Designing a nanobody against UreD

A glutamate on a loop of the Streptomyces urease accessory protein UreD meets both a tyrosine and an arginine of the starting nanobody. Nearby target strands offer leucine, valine and alanine, flanked by more glutamates. All structures and outcomes here are computed predictions, untested by experiment.

The target, possibly a single domain of UreD: MTEAHVGHTHLFPGVRVRVDGPTSLRPCGLRLRFADGEETTAEVLVSEAGEAALAVEAYTTRAGTRLPARTWTVREHGADDDGLTLRLGPPLP

The starting nanobody: QLQLVESGGGLVQAGGSMRLSCAASRNTYNYFMGWHRQAPGKQRELVAKILGRFTAYADSVKGRFTISRDNTKNTVYLQMNSLKVEDTAVYYCAAYDRNTGRYYWGQGTQVTVSS

Predicted structure:
Amino acid sequence: MTEAHVGHTHLFPGVRVRVDGPTSLRPCGLRLRFADGEETTAEVLVSEAGEAALAVEAYTTRAGTRLPARTWTVREHGADDDGLTLRLGPPLP
Amino acid sequence: QLQLVESGGGLVQAGGSMRLSCAASRNTYNYFMGWHRQAPGKQRELVAKILGRFTAYADSVKGRFTISRDNTKNTVYLQMNSLKVEDTAVYYCAAYDRNTGRYYWGQGTQVTVSS
Repeated sequence: MTEAHVGHTHLFPGVRVRVDGPTSLRPCGLRLRFADGEETTAEVLVSEAGEAALAVEAYTTRAGTRLPARTWTVREHGADDDGLTLRLGPPLP
Repeated sequence: QLQLVESGGGLVQAGGSMRLSCAASRNTYNYFMGWHRQAPGKQRELVAKILGRFTAYADSVKGRFTISRDNTKNTVYLQMNSLKVEDTAVYYCAAYDRNTGRYYWGQGTQVTVSS
């Protein structure tokens, strides 16, 4: 499963998610690690129009806060030699 | 509590088309809705899934199958084109609640593709 990480304990619009390995945007499952070391399952989704979203499972932070599952739009993405960075937009309702 | 009912399965010749329907007992906006299939002697496998406008497909069905939904009817569809004998399976509708990790399954509908 592809590894990803984010430098925060929460997701929010504008946050960057770093995906290790792939250099192009395509549907894939992720093991997403947060800054507090907690993990959840996530998935990159791509629409027929080429839009991307990040579907993130519910998780509990190290401090005990339960965060519900949310699907985040992807405002932009960029690749480099080591992987892909996603900048999140507003969550879908 | 969430109930899913599949319909539309049956016998079809290879190269043919078929549309499956999955009616949900209540709205499923926040669920991953999907189709899985199980052929005799094989494990159940994901065929297609949908969340909002976003879809994903198994490699074996890309370009041939299309998942869609009608939110006004709480119904998810699977349009299956260019059917092959290896598509023969029981097809199950599934709803996945990402908040609880719980799956809800339909009873399944048989699809048989004859040569």

Residues are numbered sequentially along each chain, not by an antibody scheme. Initially, the binder's Phe32 in CDR1 and Leu51 and Phe54 in CDR2 rest on the strands, while its Lys49 and Arg53 form salt bridges with target Glu43 and Glu51. In CDR3, Tyr96 and Arg98 meet the target's loop glutamate, Glu57, and Asn99 reaches target Arg66 and Ala69. Every change is made to the working design, the best nanobody so far.

Problem: What happens on changing Phe54 to His?

Solution: The design underperforms badly in silico and is dropped. Phe54 nestles among target Leu45, Val46, Ser47, Glu51, Ala52, Ala53 and Leu92, whereas with histidine the nanobody cannot be placed reliably. A smaller, polar ring probably suits this largely nonpolar patch poorly.

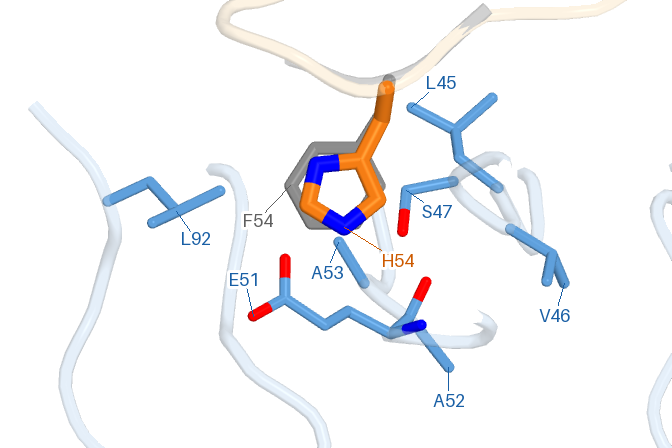
Phe54 to His, with the old side chain gray, the new one orange and target residues, including Leu45, Val46 and Ala53, blue. Here and below, any dashes link polar atoms that lie close in one sampled model; only those that persist from model to model count as bonds in the text.

Problem: How do Arg53 to Asp and Asn99 to Phe fare together?

Solution: The pair is far inferior by the score and is discarded. Arg53 pairs with target Glu51, and Asn99 hydrogen bonds to target Arg66 and Ala69; afterward, no dependable complex emerges. Aspartate may repel Glu51, and phenylalanine may fit the loop badly, but the effects cannot be separated.

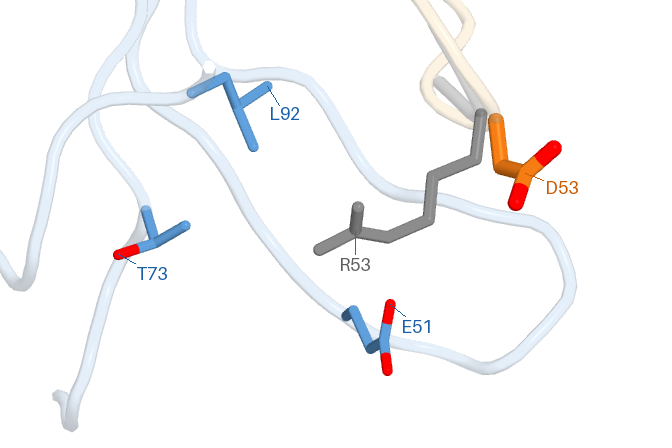
Arg53 to Asp, with target Glu51, Thr73 and Leu92.

Problem: What about Arg53 to His with Thr100 to Ile?

Solution: This pair outperforms the starting nanobody in silico, and both changes enter the working design. His53 replaces the salt bridge to target Glu51 with a hydrogen bond, and binder Leu51 loses contact with target Thr71. Position 100, in CDR3, has no lasting target contact either way. The salt bridge appears dispensable, though neither change can take the credit alone.

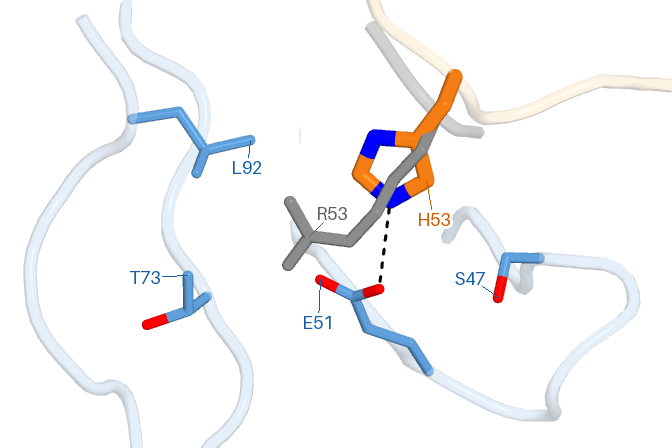
Arg53 to His, with target Ser47, Glu51, Thr73 and Leu92.

Problem: What follows from Asp97 to Asn in CDR3?

Solution: The design is inferior by the score, so Asp97 stays. Neither residue steadily touches the target, and the contacts do not explain the decline.

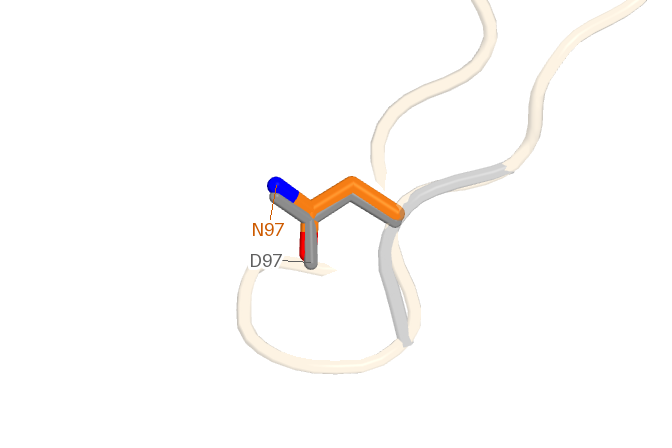
Asp97 to Asn, with no target residue close enough to draw.

Problem: How does Tyr96 to His compare?

Solution: It underperforms by a wide margin in silico and is set aside. Tyr96 lies against target Glu57 and hydrogen bonds to it, while His96 keeps no stable contact. Binder Leu51 regains target Thr71, apparently without compensating. Histidine may be too short to reach the carboxylate as a tyrosine hydroxyl can.

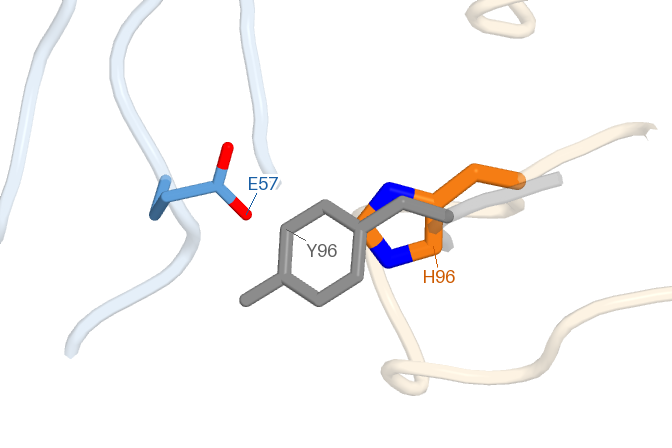
Tyr96 to His, with target Glu57.

Problem: What does Tyr96 to Glu do?

Solution: By the score it is far inferior, and Tyr96 remains. With the tyrosine's bond to target Glu57 removed, the nanobody has no clear predicted placement. Setting one negative charge beside another probably compounds the loss of the ring.

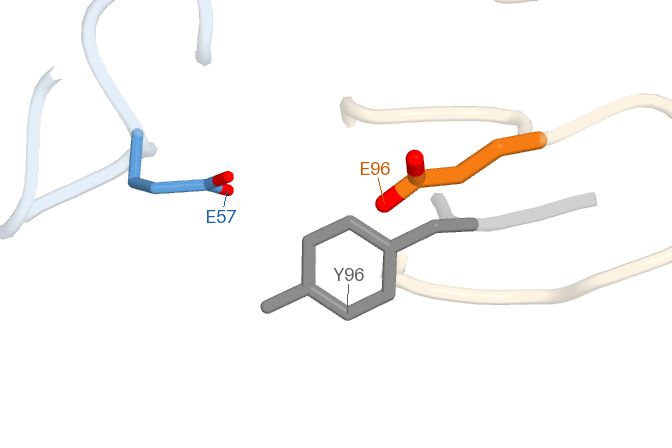
Tyr96 to Glu, with target Glu57.

Problem: What comes of Tyr29 to Asp in CDR1?

Solution: The design performs about equally in silico and is not adopted. Tyr29 only grazes target Pro93, and Asp29 has no persistent partner. Elsewhere, binder Asn99 gains contact with target Ala58. The glancing touch on the proline seems to contribute little.

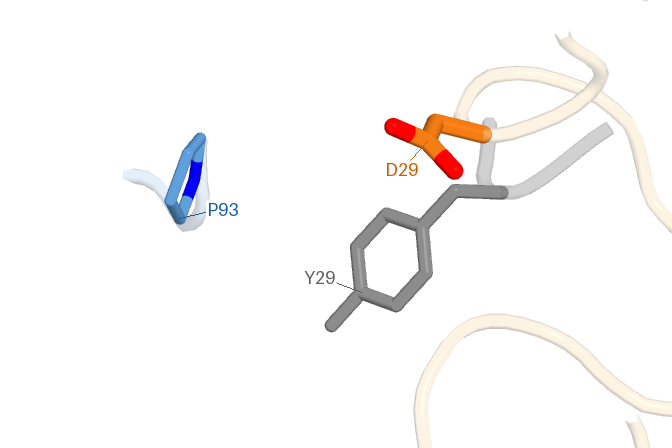
Tyr29 to Asp, with target Pro93.

Problem: How does Phe32 to Asp fare?

Solution: It underperforms severely in silico, and Phe32 is retained. The ring covers target Leu45 and Ala55, but the aspartate version yields no trustworthy arrangement. Burying a charge against these nonpolar side chains would be costly, since they cannot replace the water it gives up.

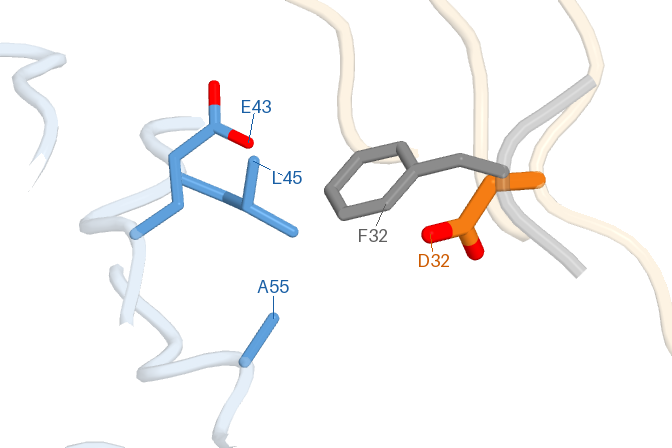
Phe32 to Asp, with target Glu43, Leu45 and Ala55.

Problem: What happens with Tyr31 to Asp, also in CDR1?

Solution: The result is superior by the score, and Asp31 joins the working design. Neither residue holds a target contact, but binder Arg98 gains a hydrogen bond to the backbone of target Val56. The benefit may be indirect, perhaps through the way the binder's loops settle together.

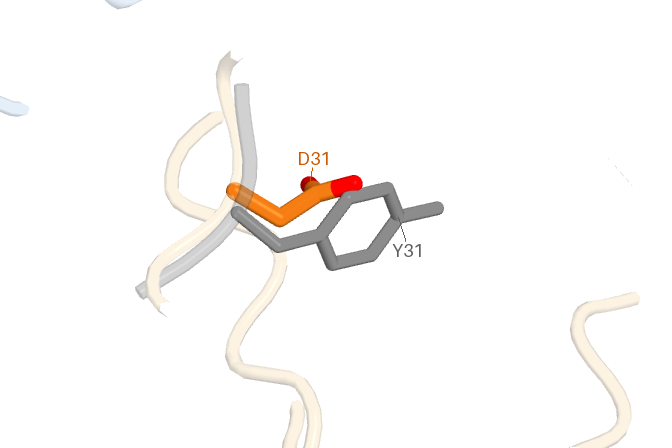
Tyr31 to Asp, with no target residue within drawing range.

Problem: What is the effect of Gly52 to Tyr in CDR2?

Solution: It outperforms the working design in silico and is carried forward. Glycine, lacking a side chain, has no steady contact here. Tyr52 lies against target Thr71 and Leu92 and hydrogen bonds to the backbone of Pro93. It probably helps by widening the interface, offering both a ring for packing and a polar tip.

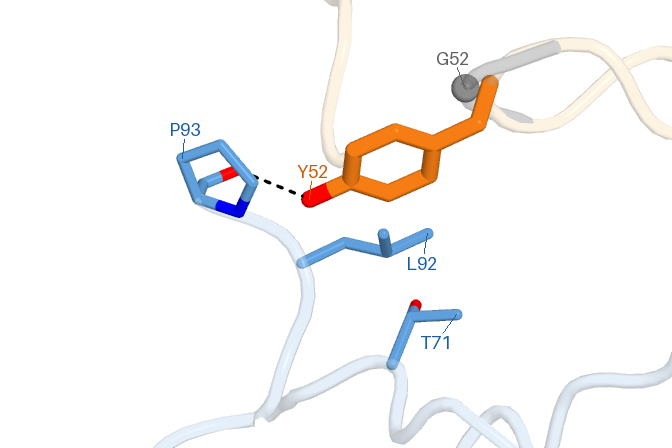
Gly52 to Tyr, with target Thr71, Leu92 and Pro93.

Problem: How do Phe32 to Leu and Tyr96 to Trp perform together?

Solution: They are far inferior by the score, and neither is kept. Leu32 loses the packing on target Leu45 and Ala55, while Trp96 merely brushes target Glu57, without the hydrogen bond. Binder Arg98 gains a salt bridge to Glu57 but loses a backbone bond with target Ala58, and binder Asn99 stops packing against target Ala69. Shape seems to matter beyond being hydrophobic or aromatic, though either change could be responsible.

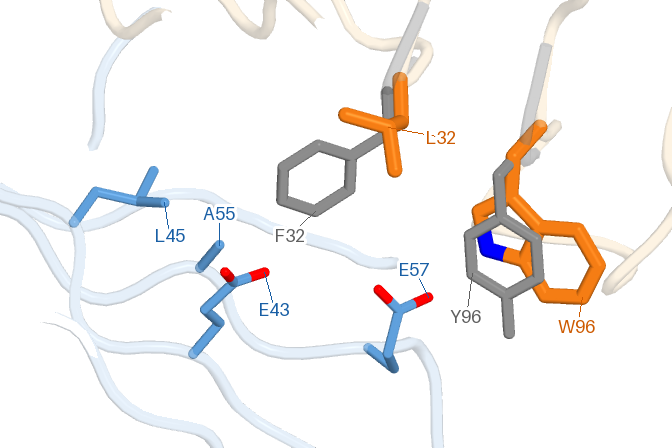
Phe32 to Leu and Tyr96 to Trp, with target Glu43, Leu45, Ala55 and Glu57.

Problem: What follows from Arg98 to His?

Solution: In silico it underperforms heavily, so Arg98 stays. Arginine hydrogen bonds to target Thr71 and the backbones of Val56, Ala58 and Arg70, and rests against Glu57 and Ala69. Histidine retains only the Ala69 contact, and neighbouring binder Asn99 loses its hold on target Arg66 and Ala69. Arginine's reach and multiple hydrogen bond donors probably organize this whole region.

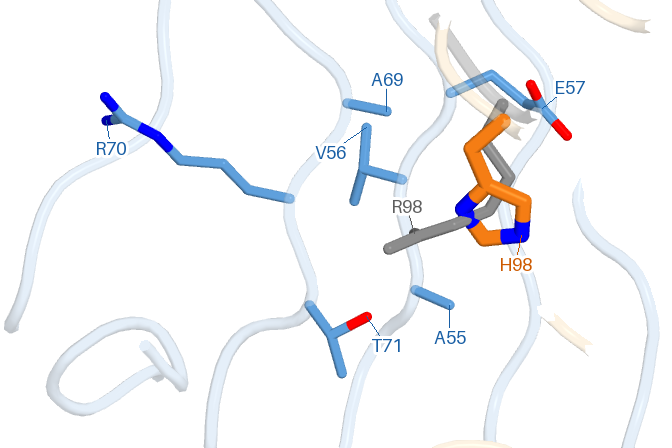
Arg98 to His, with target residues including Val56, Glu57, Ala69, Arg70 and Thr71.

Problem: What about the binder's Ala56 to Ser with Arg102 to Glu?

Solution: The pair is roughly level by the score, leaving the working design as it is. These positions, in CDR2 and CDR3 respectively, have no sustained target contact before or after, which may be why even a charge reversal is tolerated.

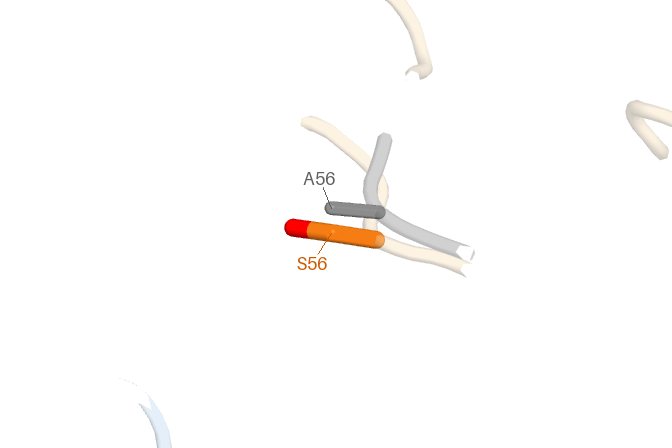
Ala56 to Ser, with no target residue near enough to show.

Problem: How does Asn99 to Ser fare alongside Arg102 to Glu?

Solution: This design is far inferior by the score and is dropped. Ser99 loses asparagine's contacts with target Arg66 and Ala69, while position 102 still has no steady partner. Binder Tyr96 also lets go of target Glu57, and binder Arg98 loses its backbone bond with target Ala58. Serine is the likelier cause, since Glu102 is tolerated in the previous design.

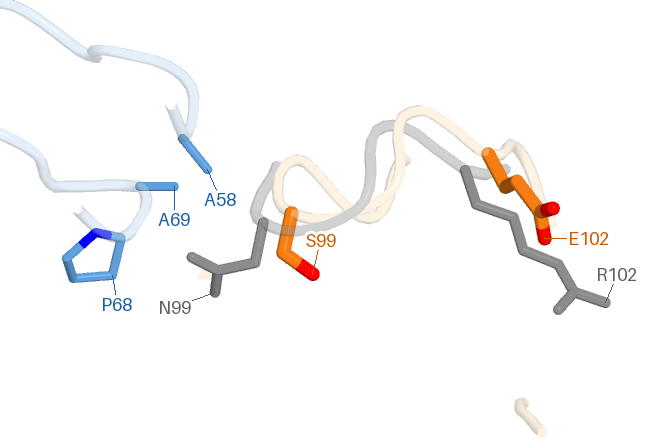
Asn99 to Ser and Arg102 to Glu, with target Ala58, Pro68 and Ala69.

Problem: What does Phe54 to His do in the present working design?

Solution: It again underperforms greatly in silico and is rejected. Phe54 sits against target Leu45 through Ser47 and Glu51 through Ala53, and histidine leaves the complex uncertain. The changes gathered so far, including nearby Tyr52, evidently do not make up for this ring.

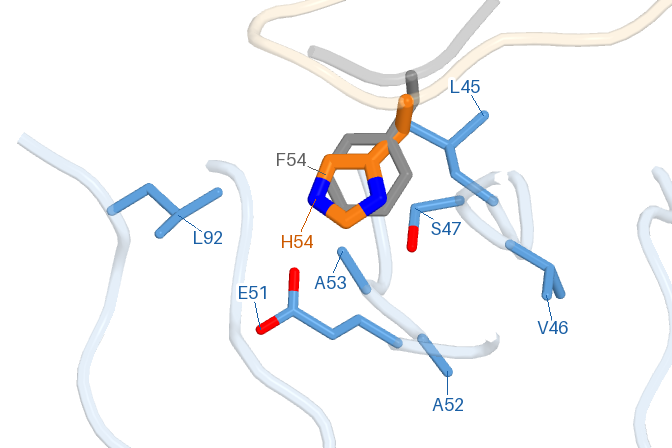
Phe54 to His, with target residues including Leu45, Val46, Ala52 and Ala53.

Problem: How does Phe54 to Ile compare?

Solution: Isoleucine is far inferior by the score, so Phe54 remains. The packing across the same target strands gives way to an unreliable placement. Because isoleucine is nonpolar but branched, and histidine flat but polar, the patch appears to need a side chain that is both flat and nonpolar.

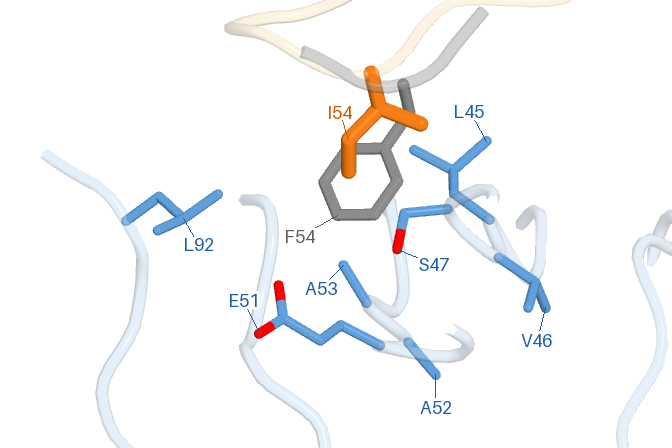
Phe54 to Ile, with target residues including Leu45, Val46, Ala52 and Ala53.

Problem: What happens with Asn99 to Ser alone?

Solution: It underperforms sharply in silico and is not kept. Position 99 again loses target Arg66 and Ala69, binder Tyr96 loses target Glu57, and binder Arg98 loses target Ala58, despite gaining a salt bridge to Glu57. Serine is therefore enough to cause a large decline. Asparagine's longer amide probably anchors CDR3 to the target backbone, helping to position its neighbours.

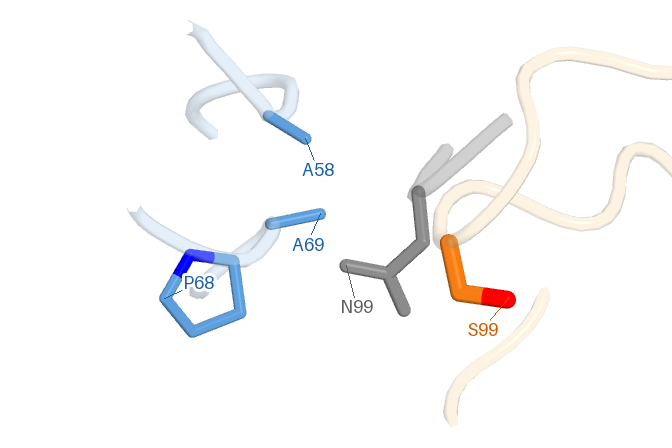
Asn99 to Ser, with target Ala58, Pro68 and Ala69.

Problem: What comes of Asn30 to Ser in CDR1?

Solution: The two designs are comparable by the score, and Asn30 stays. It only skims target Ala69 and Thr71, while Ser30 makes no consistent contact. This asparagine seems to have little to lose by being shortened.

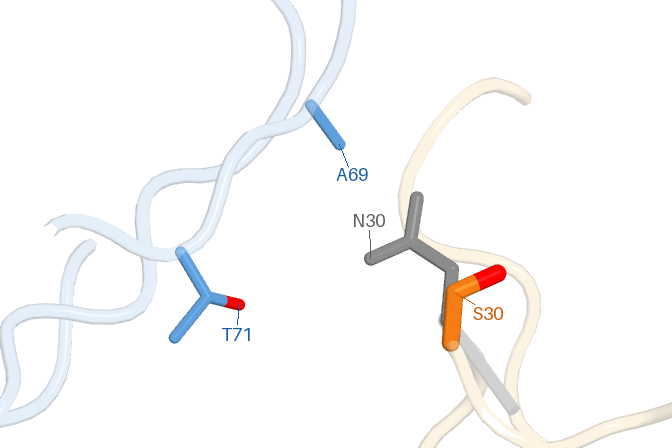
Asn30 to Ser, with target Ala69 and Thr71.

Problem: What is the effect of Leu51 to Met?

Solution: The design underperforms in silico, and Leu51 is retained. In the working design, leucine rests on target Leu45, whereas methionine makes only faint contact with Leu45, Ala55 and Thr71. The branched side chain may fit more snugly than the longer, flexible one.

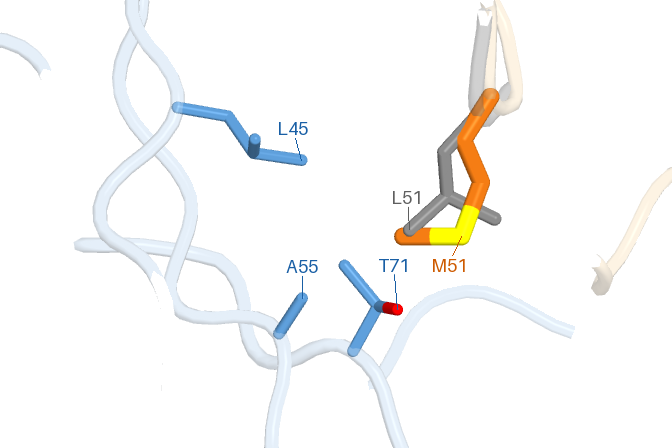
Leu51 to Met, with target Leu45, Ala55 and Thr71.

The best design overall carries Tyr31 to Asp, Gly52 to Tyr, Arg53 to His and Thr100 to Ile. It is far superior to the start by the score, and its interface is predicted with confidence.

Its sequence: QLQLVESGGGLVQAGGSMRLSCAASRNTYNDFMGWHRQAPGKQRELVAKILYHFTAYADSVKGRFTISRDNTKNTVYLQMNSLKVEDTAVYYCAAYDRNIGRYYWGQGTQVTVSS

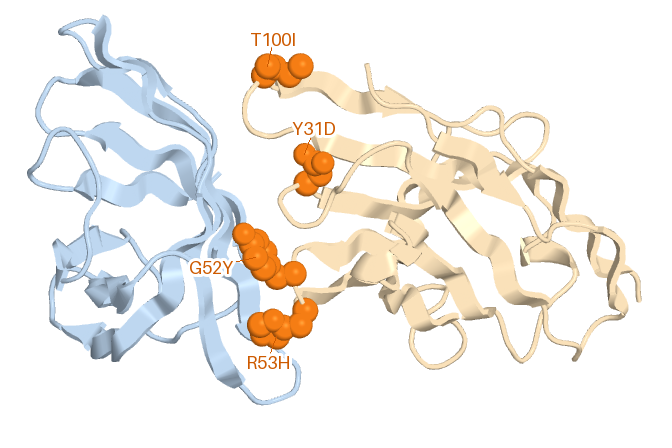
The whole final complex, with the target pale blue, the binder pale orange and side chains that differ from the start as orange spheres.

On the target's strands, the predictions favor nonpolar binder side chains of particular shapes: Phe54 on the patch around Leu45, Val46 and Ala53, Phe32 over Leu45 and Ala55, and Leu51 against Leu45. Binder Tyr52 extends this surface to target Thr71, Leu92 and Pro93. Alongside, binder His53 hydrogen bonds to target Glu51, and Lys49, never varied, pairs with target Glu43.

On the target's loops, they favor well-placed hydrogen bonding groups from CDR3: Tyr96 for target Glu57, and Arg98 and Asn99 for the target backbone. Away from direct contact, they prefer aspartate at binder positions 31 and 97. The changes to avoid for predicted binding are those that shorten these CDR3 side chains, put an acid at position 32 or 96, or replace the ring of Phe54, even with another hydrophobic group.